Replacements in a nanobody against a Nocardia otitidiscaviarum tautomerase

The target is a tautomerase enzyme from Nocardia otitidiscaviarum: MGHPGSQYYNPDLRPDEIDTLLRTNYLLVQASRAALGLISSEIVGMAVEPRPGAIVIHVAATRETPALAEDLDDIVSDLHASLSGGPEQNSVIITRVHRGWPDATWHSGSYAPFYIAKPDDD

The starting nanobody, numbered sequentially along the chain, is: EVQLQESGGGLVQAGGSLRLSCAASGRILSNGMLGWFRQAPGKEREFVAEILWSADLPYYADSVKGRFTISRDNAKNTVYLQMNSLKPEDTAVYYCAAINGYRGEYQYWGQGTQVTVSS

The two are predicted to dock like this:
């Protein structure tokens, strides 16, 4: 059984950079799947920020509503379930809601975005 | 509503240590976070460290890793910042801050405590 993704590594990456990339890509897939069907129109961005022992799910939202809170609880529950039996099964999942649209820090920091809404034309 | 009060600032020589305390009053949810920020004169406020209220799960700015330790005492509703190997560059007003609930930005701030590190 070959190691998935070995042919996709940038050959200039150091081993610690590869480990970070592998963890981030794993969490991106799991978080994206957990959010399926739960991204309401108020959500305009979502990102994963891996931390030691924790996974931060960043949500950019134009409004903060009780329905949004329920959707985030559901996303966290689905993510917990998908992580069960894997390398992140004991990681703490933290949610953070940011009012407004994603800004430049979503692309230049430790965030790994997996959803950004297309702005309306009007 | 959460109110925060810092203490423990002062004057210390380079290489020395200080321990800051932040007493929180009011209701803090289990998904909340307490943190420390600092602001030197003429500079923007910068992140130092934070800790998840319900767990011993700290996170640090690169500039303080290995020198500063954040910890909590949930029974006393208090967060601490142990600052070791202090440098003159650590001179700033240190602010305690909190996120209560799902917010991504810190909502509650203390008044600040001055830390001055002399060479």
């Amino acid at each position: 059984m070959g190691h998935p993704g070995s042919q996709y590594y940038n050959p200039d990456l150091r081993p610690d950079e590869i480990d970070t990339l592998l963890r981030t890509n794993y969490l991106l897939v799991q978080a994206s799947r957990a959010a399926l069907g739960l991204i309401s129109s108020e959500i305009v961005g979502m990102a994963v920020e891996p931390r030691p022992g924790a996974i931060v799910i960043h949500v950019a939202a134009t409004r903060e509503t009780p329905a949004l809170a329920e959707d985030l609880d559901d996303i966290v529950s689905d993510l917990h379930a998908s992580l069960s039996g894997g390398p992140e099964q004991n990681s703490v999942i933290i949610t953070r809601v940011h009012r407004g649209w994603p800004d430049a820090t979503w692309h230049s920091g430790s965030y790994a975005p997996f959803y950004i809404a297309k702005p309306d034309d009007d | 509503e959460v109110q925060l009060q810092e203490s423990g600032g002062g004057l210390v020589q380079a290489g020395g240590s200080l321990r800051l305390s932040c007493a929180a009053s009011g209701r803090i949810l289990s998904n909340g976070m307490l943190g420390w920020f600092r602001q030197a004169p003429g500079k923007e406020r910068e992140f130092v460290a934070e800790i998840l209220w319900s767990a011993d799960l700290p996170y640090y700015a690169d500039s303080v890793k290995g020198r500063f330790t954040i910890s909590r005492d949930n029974a006393k509703n208090t967060v601490y910042l142990q600052m070791n190997s202090l440098k003159p560059e650590d001179t700033a007003v240190y602010y305690c801050a909190a996120i209560n609930g799902y917010r991504g930005e810190y909502q509650y701030w203390g008044q600040g405590t001055q830390v001055t590190v002399s060479s």

All structures and effects here come from computation, not from experiment.

Q: Binder Asn31 in CDR1 makes a backbone hydrogen bond to target Arg96, and Gly104 in CDR3 pairs backbone to backbone with target Val97. What do Asn31Trp and Gly104Leu do together?

A: The modelled interface deteriorates sharply, leaving no reliable pose. Added bulk may crowd the target's strand, though either replacement could be responsible. The starting design remains the baseline.

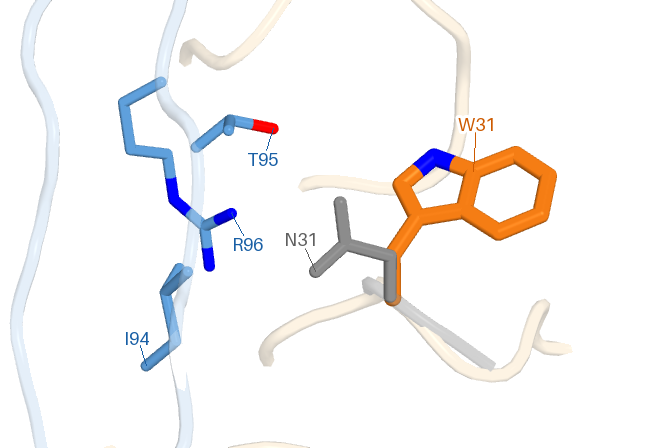
Asn31Trp, laid onto the earlier pose near target Ile94, Thr95 and Arg96, with the old side chain gray, the new one orange and the target blue. The close-ups each come from a single predicted structure, whose polar contacts are dashed; only those that persist from model to model count as bonds in the text.

Q: Binder Arg103 in CDR3 packs against target Glu64 and forms a salt bridge with it. How does Arg103Ser fare?

A: It is computed to be favorable and joins the baseline. Serine only grazes target Arg96 and Val97. The salt bridge appears dispensable, and removing a positive charge near Arg96 may help.

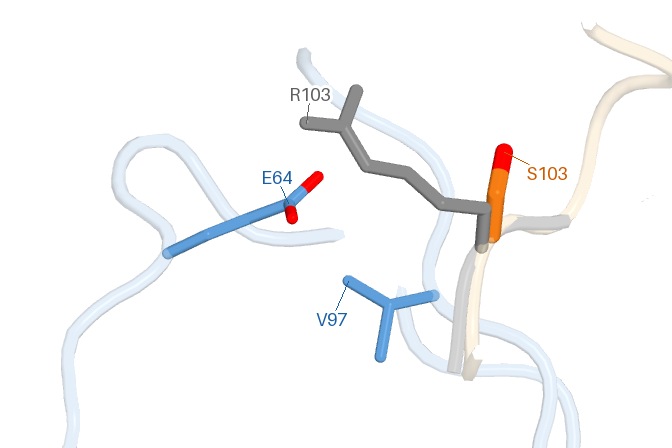
Arg103Ser with target Glu64 and Val97.

Q: The backbone of binder Gly101 in CDR3 hydrogen-bonds to target Arg96. What follows from Gly101Tyr?

A: The calculation strongly disfavors it and finds no convincing docked arrangement. The loop may depend on glycine's flexibility or small size.

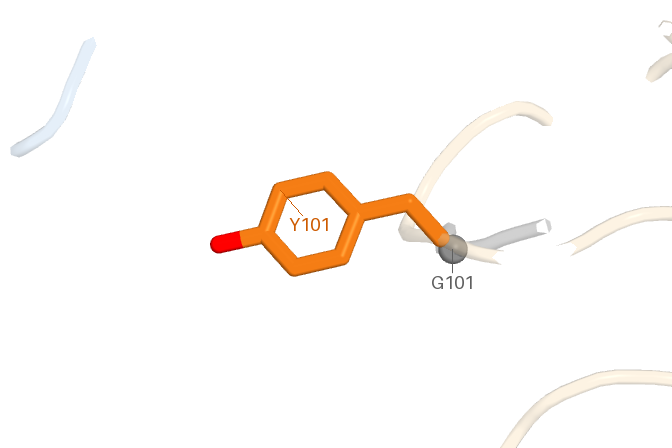
Gly101Tyr, with no target residue close enough to draw.

Q: Next to that glycine, binder Tyr102 hydrogen-bonds to target Asp73, rests on Thr95 and pairs with the Val97 backbone. What about Gly101Glu with Tyr102His?

A: This variant is expected to be a weaker binder. Histidine keeps the pairing and hydrogen-bonds to Thr95, while glutamate only brushes Arg96. Losing the glycine could again be the cost, but the two effects cannot be separated.

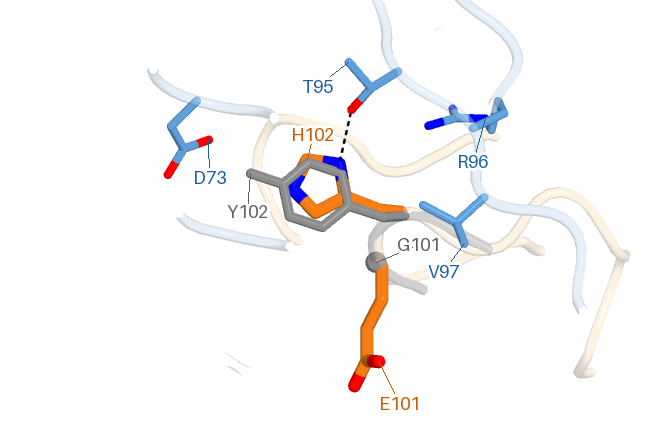
Gly101Glu and Tyr102His with target Asp73, Thr95, Arg96 and Val97.

Q: Binder Glu50 in CDR2 forms a salt bridge with target Arg51. What is the effect of Glu50Ile?

A: It is expected to hurt badly, and the nanobody no longer settles into a credible pose. Isoleucine cannot balance the arginine's charge, which suggests that this salt bridge is an anchor.

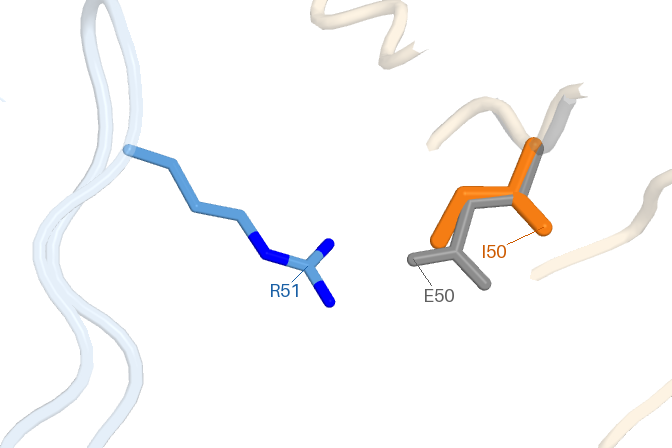
Glu50Ile, laid onto the earlier pose beside target Arg51.

Q: Binder Leu57 in CDR2 lies against target Val92. How does Leu57Val compare?

A: The modelled interface improves, and Val57 is carried forward. It still packs against Val92, so the contacts do not explain the gain. A shorter hydrophobic side chain may simply fit more easily.

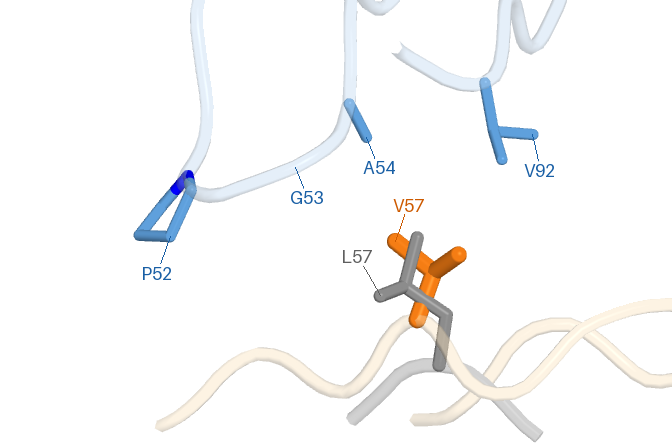
Leu57Val with target Pro52, Gly53, Ala54 and Val92.

Q: Binder Tyr102 engages target Asp73, Thr95 and Val97, while Ser103 lightly touches Arg96 and Val97. What comes of Tyr102Gln with Ser103Asp?

A: The computed result is essentially unchanged, so the baseline stays. Glutamine keeps the Val97 backbone pairing and hydrogen-bonds to Thr95, while aspartate sits near the like charge of target Glu64. A gain and a loss might cancel, or both replacements may be neutral.

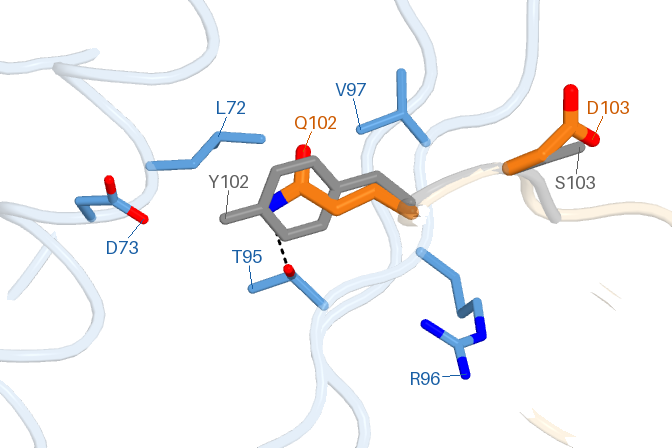
Tyr102Gln and Ser103Asp with target Leu72, Asp73, Thr95, Arg96 and Val97.

Q: Binder Gly32 in CDR1 just reaches target Arg96, and Val57 packs against target Val92. What happens with Gly32Glu and Val57Ala?

A: The pair is computed to be highly unfavorable, with no dependable pose. Glutamate may disturb CDR1, alanine may be too small to cover Val92, or both.

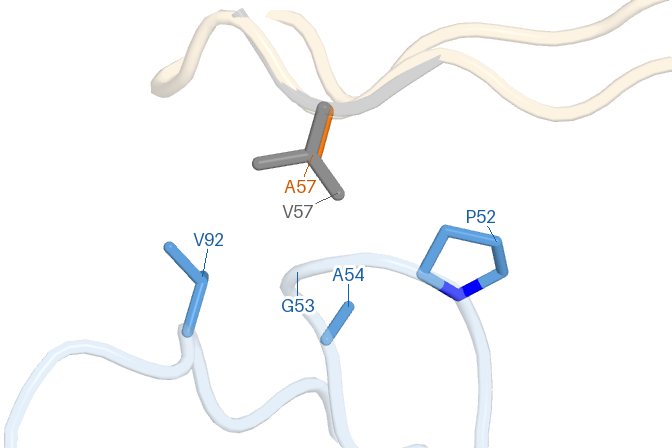
Val57Ala, laid onto the earlier pose near target Pro52, Gly53, Ala54 and Val92.

Q: Binder Tyr102 still hydrogen-bonds to target Asp73, packs against Thr95 and Val97, and pairs with the Val97 backbone. What does Tyr102Asp do alone?

A: This variant is expected to be a stronger binder and becomes the baseline. Only the backbone pairing remains, so the ring and its bond to Asp73 appear unnecessary. A negative charge may suit the surroundings of target Arg96, although no salt bridge to it appears.

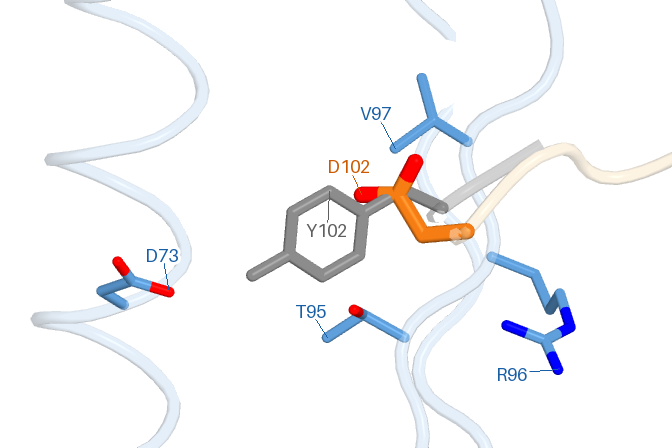
Tyr102Asp with target Asp73, Thr95, Arg96 and Val97.

Q: Binder Met33 in CDR1 rests against target Arg96. How is Met33Gln judged?

A: It is disfavored by the calculation. Glutamine keeps the packing and adds a hydrogen bond to Arg96, and binder Ala55 and Ile99 gain contacts with target Val92 and Arg96, respectively. However, binder Leu52 loses target Ile94, and Val57 loses Val92. That hydrophobic packing probably matters more than the new bond.

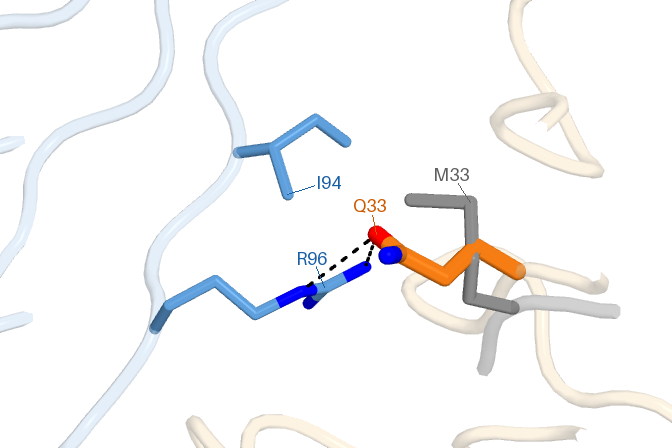
Met33Gln with target Ile94 and Arg96.

Q: Binder Gly32 makes only slight contact with target Arg96. What does Gly32Thr bring?

A: The modelled interface deteriorates. Threonine finds no lasting partner. Binder Ile99 and Asp102 gain packing on target Arg96 and Thr95, respectively, but Asn31 and Gly101 lose their backbone hydrogen bonds to Arg96. A side chain here may shift the neighboring loops.

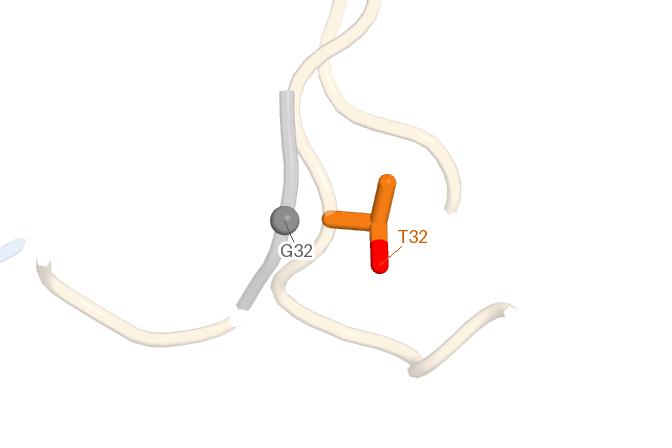
Gly32Thr, with no target residue near enough to show.

Q: Binder Ser103 grazes target Arg96 and Val97. What is the result of Ser103Thr?

A: It is expected to be a much weaker binder. Threonine makes the same light contacts, but binder Gly101 loses its backbone hydrogen bond to Arg96. Branching next to the backbone may strain CDR3, though the contacts hardly account for so large a drop.

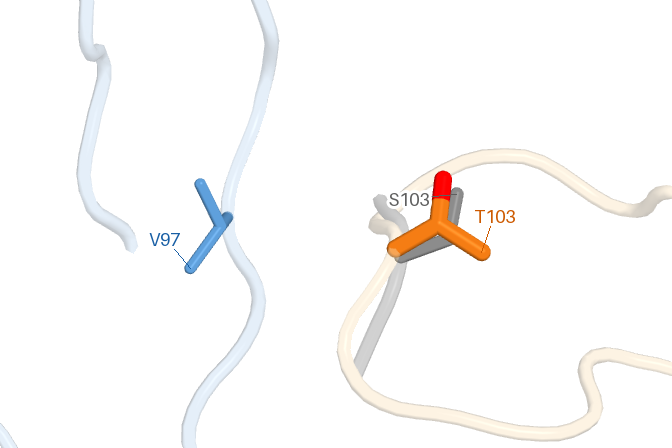
Ser103Thr with target Val97.

Q: In CDR3, binder Ile99 scarcely meets target Arg96, and Gly104 pairs with the Val97 backbone. How do Ile99Val and Gly104Ala fare together?

A: The calculation favors them, and both enter the baseline. Val99 has no steady contact, while Ala104 keeps the pairing and packs against target Arg96 and His98. Binder Glu50 gains a salt bridge to Arg96, Met33 reaches target Ile94, and Val57 reaches target Ala54. These gains seem to outweigh the loss of the Asn31 and Gly101 backbone bonds to Arg96, but neither replacement can be credited alone.

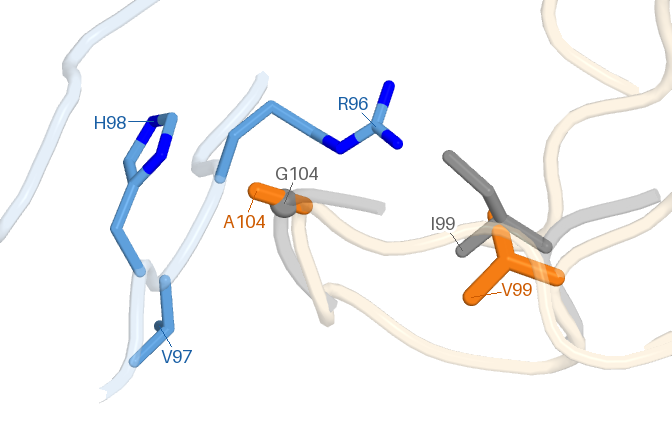
Ile99Val and Gly104Ala with target Arg96, Val97 and His98.

Q: Binder Met33 now packs against target Ile94, and Val57 against Gly53, Ala54 and Val92. What do Met33Asp and Val57Trp do?

A: They are expected to hurt severely, and no trustworthy pose emerges. A charge beside Ile94, an oversized ring beside Val92, or both could spoil this hydrophobic patch.

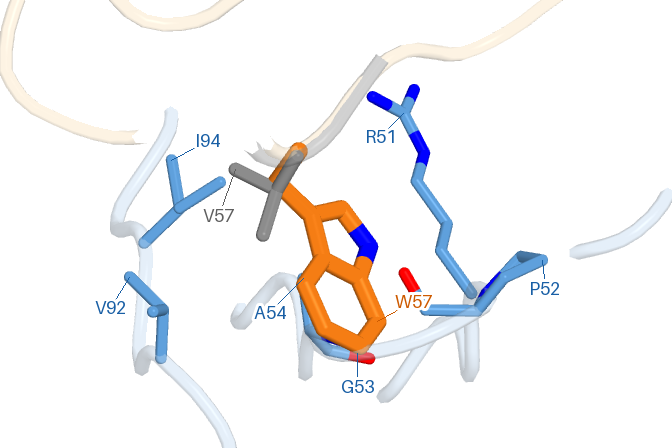
Val57Trp, laid onto the earlier pose near target Arg51, Pro52, Gly53, Ala54, Val92 and Ile94.

Q: Binder Ser103 now makes a backbone hydrogen bond to target Arg96. What about Ser103Leu?

A: The calculation sees little difference, and serine stays. Leucine packs against target Glu64 and Arg99, perhaps offsetting the lost bond. Its tolerance suggests that threonine's difficulty lies in shape rather than size.

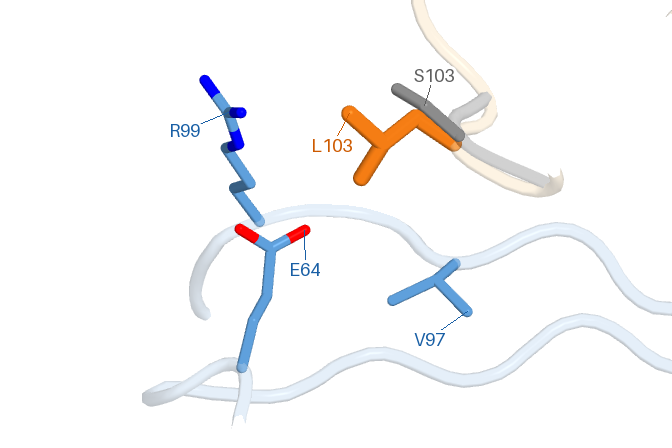
Ser103Leu with target Glu64, Val97 and Arg99.

The best design carries Leu57Val, Ile99Val, Tyr102Asp, Arg103Ser and Gly104Ala. It has a confidently modelled interface and is expected to be a much stronger binder than the starting nanobody.

Its sequence is: EVQLQESGGGLVQAGGSLRLSCAASGRILSNGMLGWFRQAPGKEREFVAEILWSADVPYYADSVKGRFTISRDNAKNTVYLQMNSLKPEDTAVYYCAAVNGDSAEYQYWGQGTQVTVSS

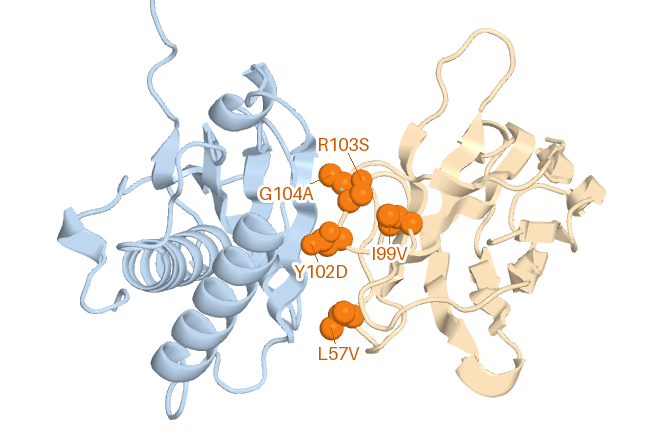
The final complex, with the target pale blue, the binder pale orange and the side chains that differ from the start as orange spheres.

Against this target, the predictions favor an acidic residue at binder position 50, where glutamate bridges target Arg51 and Arg96, while binder Tyr59 packs against Arg51. They favor moderately sized hydrophobic side chains at binder positions 33, 52 and 57, covering target Ile94, Val92 and Ala54. In CDR3, they favor compact residues such as Asp102, Ser103 and Ala104, with backbones that hydrogen-bond to target Arg96 and Val97. Bonds to target Glu64 and Asp73 appear optional.

The predictions argue against losing the charge at binder position 50, making position 33 polar, putting threonine at 103, or replacing the glycines at 32 and 101. Large side chains at 31, 57 and 104, and alanine at 57, are also suspect, though each is tested only alongside another replacement.